# Side-chain swaps in a minibinder against a Roseobacteraceae spike base protein

The target is a spike base protein of the RCAP_Rcc01079 family from Roseobacteraceae, possibly a single domain of it.

Target sequence: MTPSDTTDLAEVAIGLYVETGGALEMTTVRGETRTVQVADFSILPVGVTRVHATGTTASGIHALVLT

Starting binder: MSSKDFERMVIKGKEMAKILKEQKKAFDKDEDDDDFKKKMKKLSESSSSFLRYIFKKNGLKPTKKNIQDMFANNGDYLAEEFKKFLAS

Predicted complex (target, then binder):
């Protein structure tokens, strides 16, 4: 996925997989925007509606979605 | 914007999806920003150790293809191993 300050994810994620760690700024399903530090090669069990470009230095971020 | 063409990983393991939802619910309850940051950092480190462990155990390199295959095709196995990892 590509982080965006203005565009929500096409599908609400039940988690994120992150290839390269760093800062991650996201809006959760509770409507709060939070910034966290995350490790390389990690799974974050968060309900996420948006991943923000401005506050995010982590990369290789993938939305984990159900089929 | 609603395209399935976004880079995303599909989870087909029902038990893995259940675990992620349960962990998400626990962390979404924590409204204190400092506590949320600390807990999320620790969780990301634990999940990184778990992923490294599970890929090493199965003799797999953590390529994008192997990671996607794990979530899409081996999700119930991943869920069982994650339960063991958390209990240890």
């Amino acid at each position: 996925m590509t982080p965006s300050d203005t565009t929500d994810l096409a599908e609400v994620a039940i988690g994120l997989y992150v290839e390269t760690g760093g800062a991650l700024e996201m809006t959760t399903v509770r409507g709060e925007t939070r910034t966290v530090q995350v490790a390389d090669f990690s799974i974050l069990p968060v309900g996420v509606t948006r991943v923000h470009a401005t506050g995010t230095t982590a990369s290789g971020i993938h939305a984990l979605v159900l089929t | 914007m609603s395209s399935k063409d976004f880079e995303r990983m599909v989870i087909k393991g029902k038990e893995m999806a259940k675990i992620l939802k349960e962990q998400k619910k626990a962390f979404d309850k924590d409204e204190d920003d400092d506590d949320f940051k600390k807990k999320m950092k620790k969780l990301s480190e634990s999940s990184s150790s778990f992923l490294r462990y599970i890929f090493k155990k199965n003799g797999l390199k953590p390529t994008k293809k192997n990671i996607q295959d794990m979530f899409a095709n081996n999700g119930d196995y991943l869920a069982e191993e994650f339960k063991k990892f958390l209990a240890s």

Every structure and binding outcome here is predicted by computer, and none is measured at the bench.

## The helices facing target residues 39 to 45

Round 1 swaps F to Y at position 27 and R to I at position 52, which rest on target P45 and F41 respectively. Relative to the starting design, predicted binding is essentially unchanged, so neither swap is kept. Y27 only grazes P45, while I52 still meets F41, suggesting that this contact needs no charge.

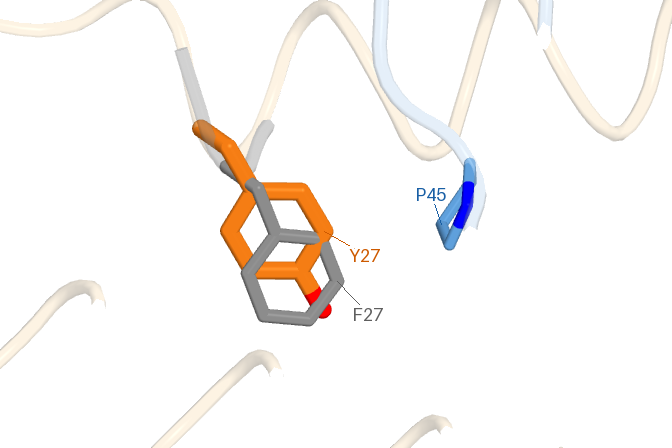
F to Y at position 27 beside target P45, with the old side chain gray, the new one orange and target residues blue. Only one of the repeated predictions is pictured each time, with dashes for its possible hydrogen bonds; a bond that most other predictions lack is treated as absent in the text.

Round 2 swaps D to E at position 30 and S to L at position 48. D30 grazes target R34, while S48 touches target S42 and hydrogen-bonds to the D40 and F41 backbone. The pair leaves the predicted hold far looser. No reliable pose emerges, but leucine cannot make serine's side-chain hydrogen bonds, which may contribute.

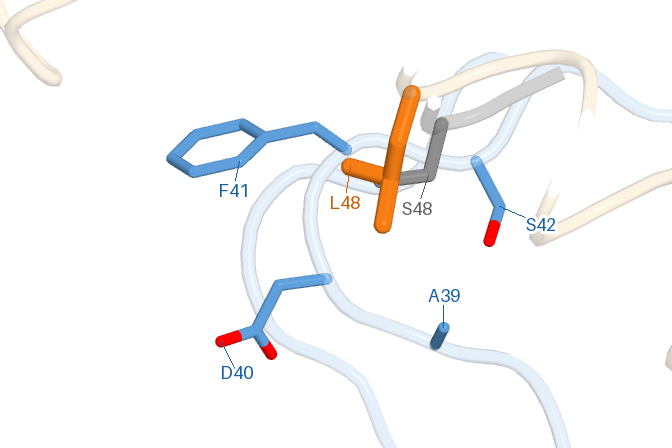
S to L at position 48, with target A39, D40, F41 and S42.

Round 3 swaps V to A at position 10 and S to A at position 47. V10 rests on target T67, and S47 hydrogen-bonds to the backbone of target I43. The prediction: a far worse binder. With no trustworthy pose, either the lost packing or the lost hydroxyl could be responsible.

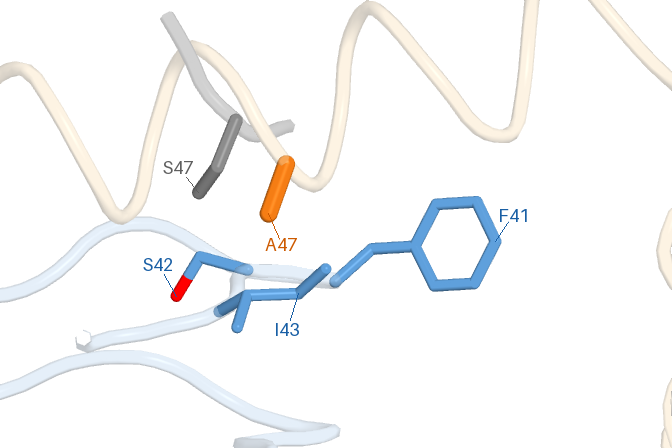
S to A at position 47, overlaid on the earlier pose, with target F41, S42 and I43.

## The binder's strand

Round 4 swaps E to G at position 7, where the glutamate leans on target M1. Carrying glycine, the binder improves in predicted binding and becomes the running best. G7 forms backbone hydrogen bonds with target I61 and A63, and binder F6 settles against target L16, V51 and I61. Removing the side chain probably lets the strands pair further along.

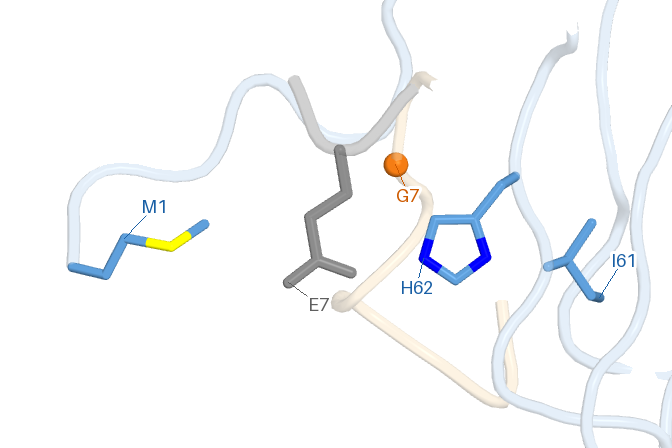
E to G at position 7, with target M1, I61 and H62.

## Helix 1 and its neighbours

Round 5 swaps Q to I at position 23 and F to L at position 27, both lying against target P45. The predicted outcome for binding is a decline. I23 keeps its contact and L27 barely reaches the proline. Tyrosine's equally faint contact is tolerated in round 1, so that loss alone is no explanation.

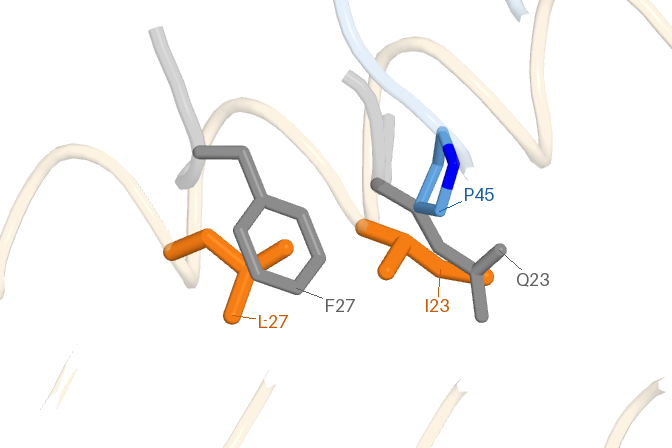
Q to I at position 23 and F to L at position 27, with target P45.

Round 6 swaps F to K at position 27 and D to Y at position 33. F27 sits on target P45, and D33 skims target R34. The variant is predicted to bind far worse than the running best. It has no dependable pose. A charge may suit the nonpolar proline poorly, but neither swap is isolated.

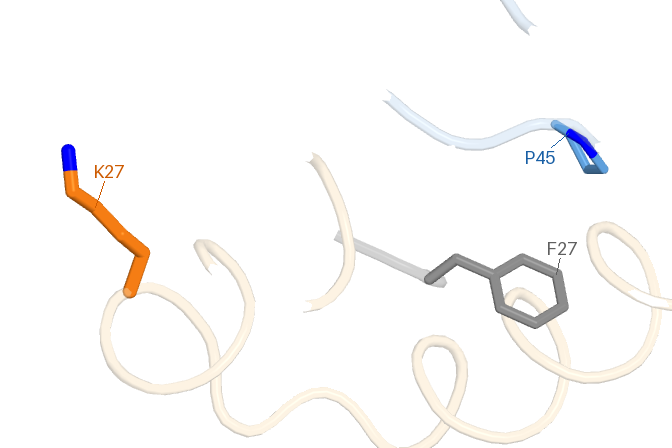
F to K at position 27, overlaid on the earlier pose, with target P45.

Round 7 swaps R to K at position 8 and D to E at position 28. R8 salt-bridges target E11 and touches V65, while D28 hydrogen-bonds with target R30 and G47. Predicted binding stays about level, and the running best stands. K8 moves to target L9 and E28 lies against R30, so the salt bridge looks dispensable.

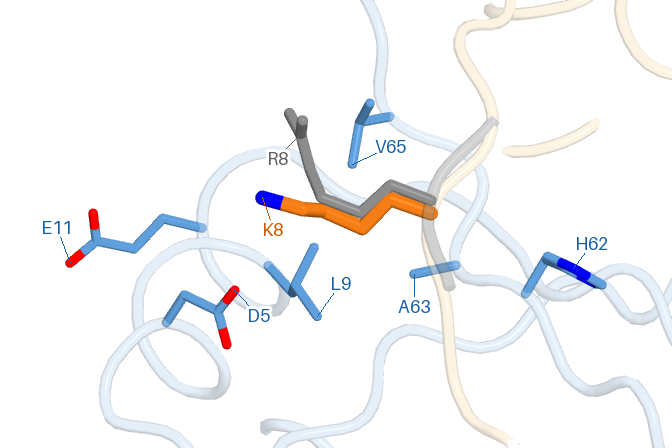
R to K at position 8, with target L9, E11 and V65.

Round 8 swaps K to E at position 24, where the lysine runs along target I14, P45, V46 and G47. This leaves the modelled hold looser. Of those partners, E24 keeps only V46, and a carboxylate is probably unwelcome on such a nonpolar patch.

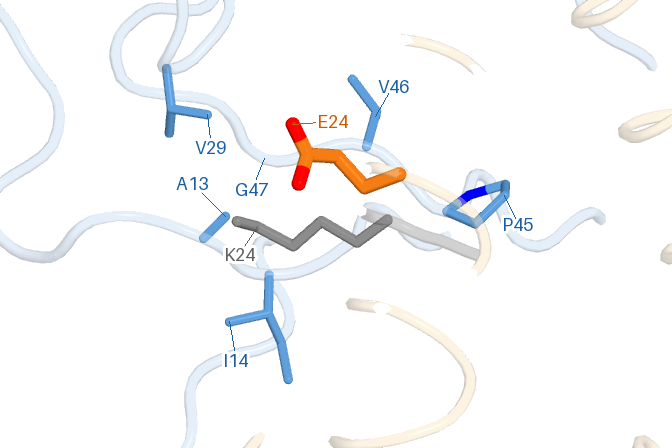
K to E at position 24, with target I14, P45, V46 and G47.

Round 9 swaps D to G at position 28 and E to K at position 45. D28 bonds with target R30 and G47, and E45 skims target A39. The prediction: a worse binder. G28 keeps only the backbone bond to R30, and K45 stays peripheral. Round 7 tolerates losing the G47 bond, so the cost may instead come from glycine loosening the helix or from the charge reversal.

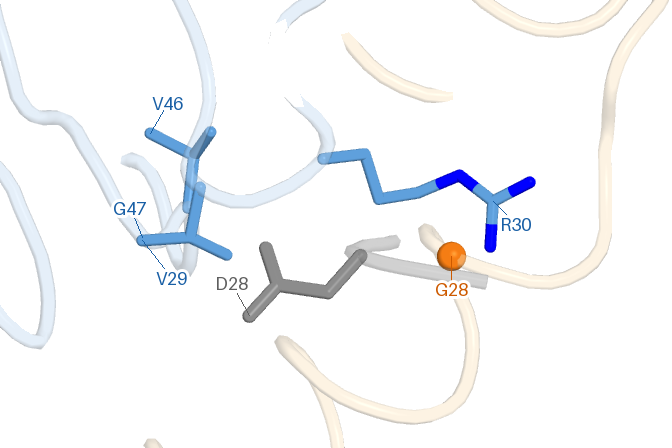
D to G at position 28, with target V29, R30, V46 and G47.

## Helix 2 and the target's strands

Round 10 swaps K to Y at position 29 and M to Y at position 40. K29 hardly meets target R30, whereas M40 nestles among target V36, L44 and V46. Carrying both tyrosines, the binder is impaired in predicted binding. Y29 finds no lasting partner. Y40 keeps V36 but trades L44 and V46 for a hydrogen bond to the target's P45 backbone, probably a poor exchange.

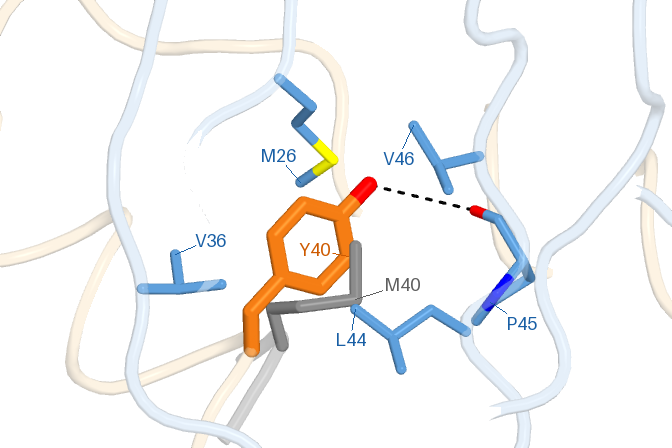
M to Y at position 40, with target V36, L44, P45 and V46.

Round 11 swaps R to E at position 8 and K to A at position 37. R8 engages target E11 and V65, and K37 covers target T35 and V36. The computed outcome is a decline in binding. E8 keeps only V65, and A37 scarcely reaches its neighbours. Repulsion from E11 and lost packing are both plausible causes.

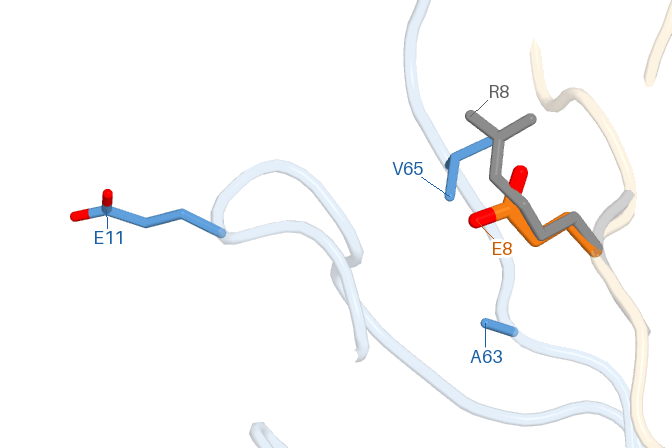
R to E at position 8, with target E11, A63 and V65.

Round 12 swaps M to W at position 40, again amid target V36, L44 and V46. The variant is predicted to bind worse than the running best. W40 keeps those partners and adds target M26, but binder F6 loses target L16 and V51. The rigid ring may nudge the binder out of its fit.

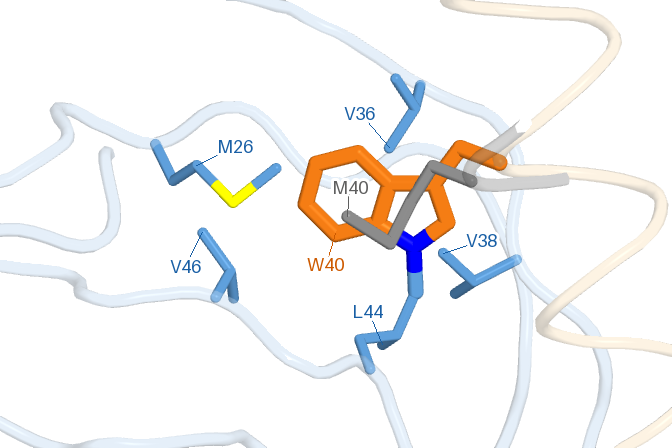
M to W at position 40, with target M26, V36, L44 and V46.

Round 13 swaps F to I at position 36 and P to I at position 62. F36 spans target M26, R34, V36 and V46, and P62 touches target F41. Relative to the running best, predicted binding deteriorates. I62 still meets F41, but I36 retains only R34, making the missing ring the likelier cause.

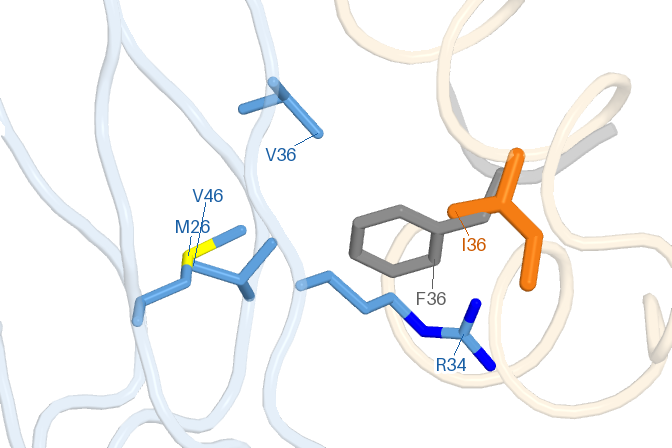
F to I at position 36, with target M26, R34, V36 and V46.

Round 14 swaps K to E at position 4, which has no stable contact, and M to Q at position 40, among target V36, L44 and V46. The pair leaves the predicted hold looser. E4 stays unengaged and Q40 keeps only V36, suggesting that an amide is too polar here despite its similar length.

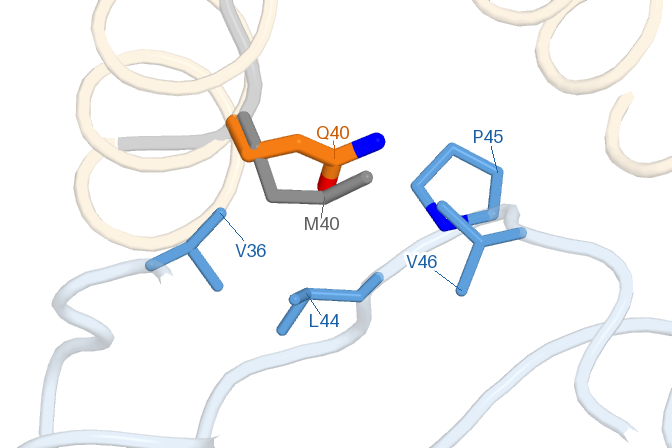
M to Q at position 40, with target V36, L44, P45 and V46.

Round 15 swaps D to E at position 28 and L to Y at position 43. D28 bonds with target R30 and G47, and L43 rests on target P45. The prediction: a better binder, so both swaps carry forward. E28 lies against R30, and Y43 stays on P45, joined by binder L20 and M40. Since E28 brings no gain alongside K8 in round 7, tyrosine may be helping enclose the proline, though it is never tested alone.

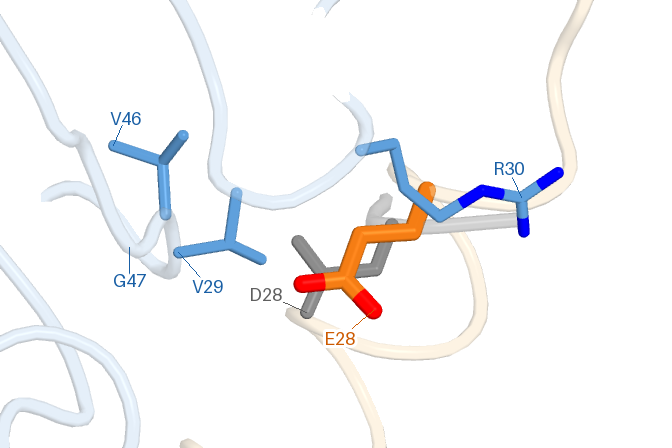
D to E at position 28, with target V29, R30, V46 and G47.

Round 16 swaps K to D at position 37, where the lysine now touches target T35. Carrying aspartate, the binder is predicted to bind less well. D37 salt-bridges target R34 and touches V36, but binder D30 loses its bond to R34 and binder E28 leaves target R30. The new pairing may cost more nearby than it earns.

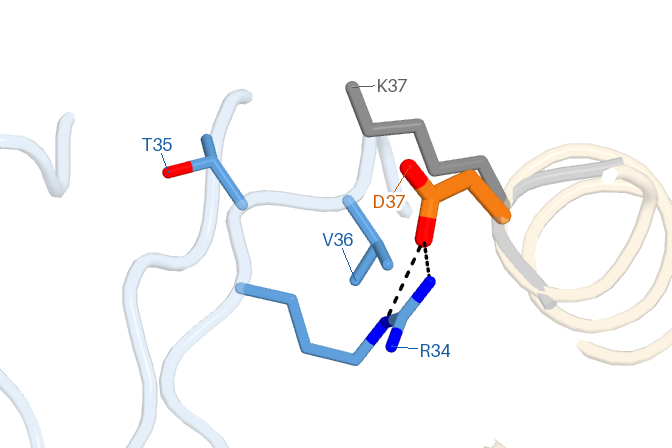
K to D at position 37, with target R34, T35 and V36.

## The N-terminal loop and helix 1

Round 17 swaps F to I at position 6 and D to S at position 33. F6 contacts target V51, I61 and A63, and D33 salt-bridges target R34. The predicted outcome is an improvement, giving a new running best. I6 keeps V51 and I61, and S33 only brushes R34. Binder S2, S3 and K4 gain hydrogen bonds to target A53, R50 and V51, perhaps because the smaller isoleucine lets the tail lie closer.

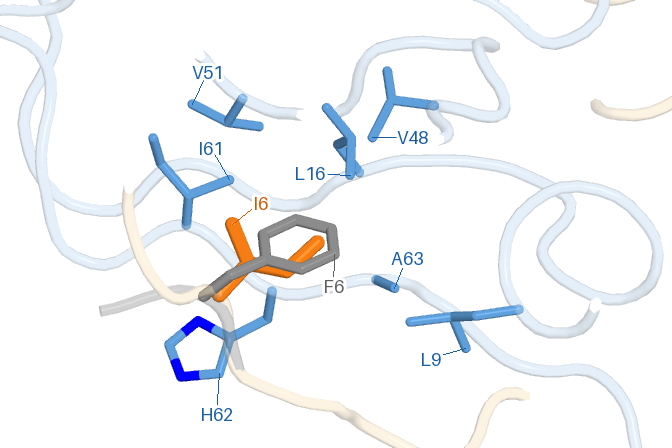
F to I at position 6, with target V51, I61 and A63.

Round 18 swaps K to L at position 21, K to A at position 24 and P to L at position 62. Both lysines touch target I14, K24 also reaches target P45 and V46, and P62 meets target F41. The variant is predicted to bind better than the running best and replaces it. L21 sits on I14, A24 on V46 and L62 on F41, while the tail exchanges its recent bonds for backbone bonds to target G60 and M1. Nonpolar side chains plausibly suit these patches better than lysines, but no single swap can take the credit.

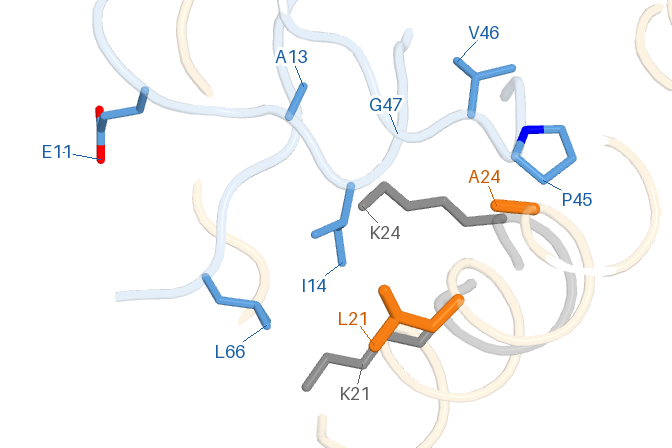
K to A at position 24 and K to L at position 21, with target I14, P45 and V46.

## The whole interface

The overall best combines the swaps from rounds 4, 15, 17 and 18, and is predicted to bind far better than the start, with a confidently modelled interface.

Final binder: MSSKDIGRMVIKGKEMAKILLEQAKAFEKDEDSDDFKKKMKKYSESSSSFLRYIFKKNGLKLTKKNIQDMFANNGDYLAEEFKKFLAS

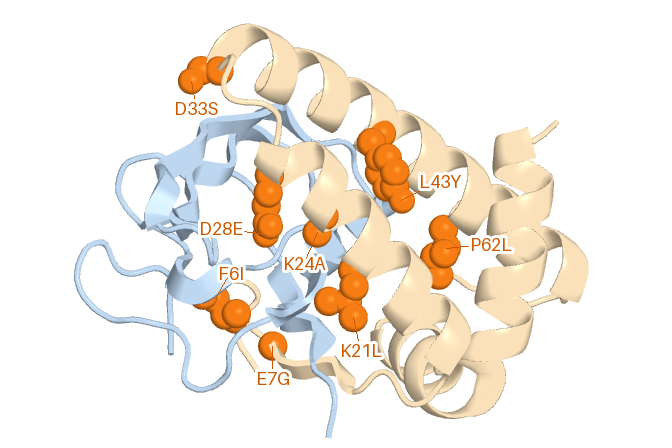
The final complex, with the target pale blue, the binder pale orange and side chains that differ from the start as orange spheres.

The predictions favor a binder strand whose backbone pairs with target I61, A63 and V65, with glycine at position 7. On helix 2, they favor an aromatic ring at 36 and flexible, nonpolar methionine at 40, both against target V36. Serines at 47 and 48 reach the target backbone and look worth keeping, although that evidence, like the case for F36, comes from paired swaps.

Combined swaps also point to aromatics at binder positions 27 and 43 around target P45, and to aliphatic side chains at 6, 21, 24 and 62. The predictions argue against acidic residues at 24 and 37 and against bulky rings or an amide at 40. Less certainly, they disfavor glutamate at 8, lysine at 27 and glycine at 28.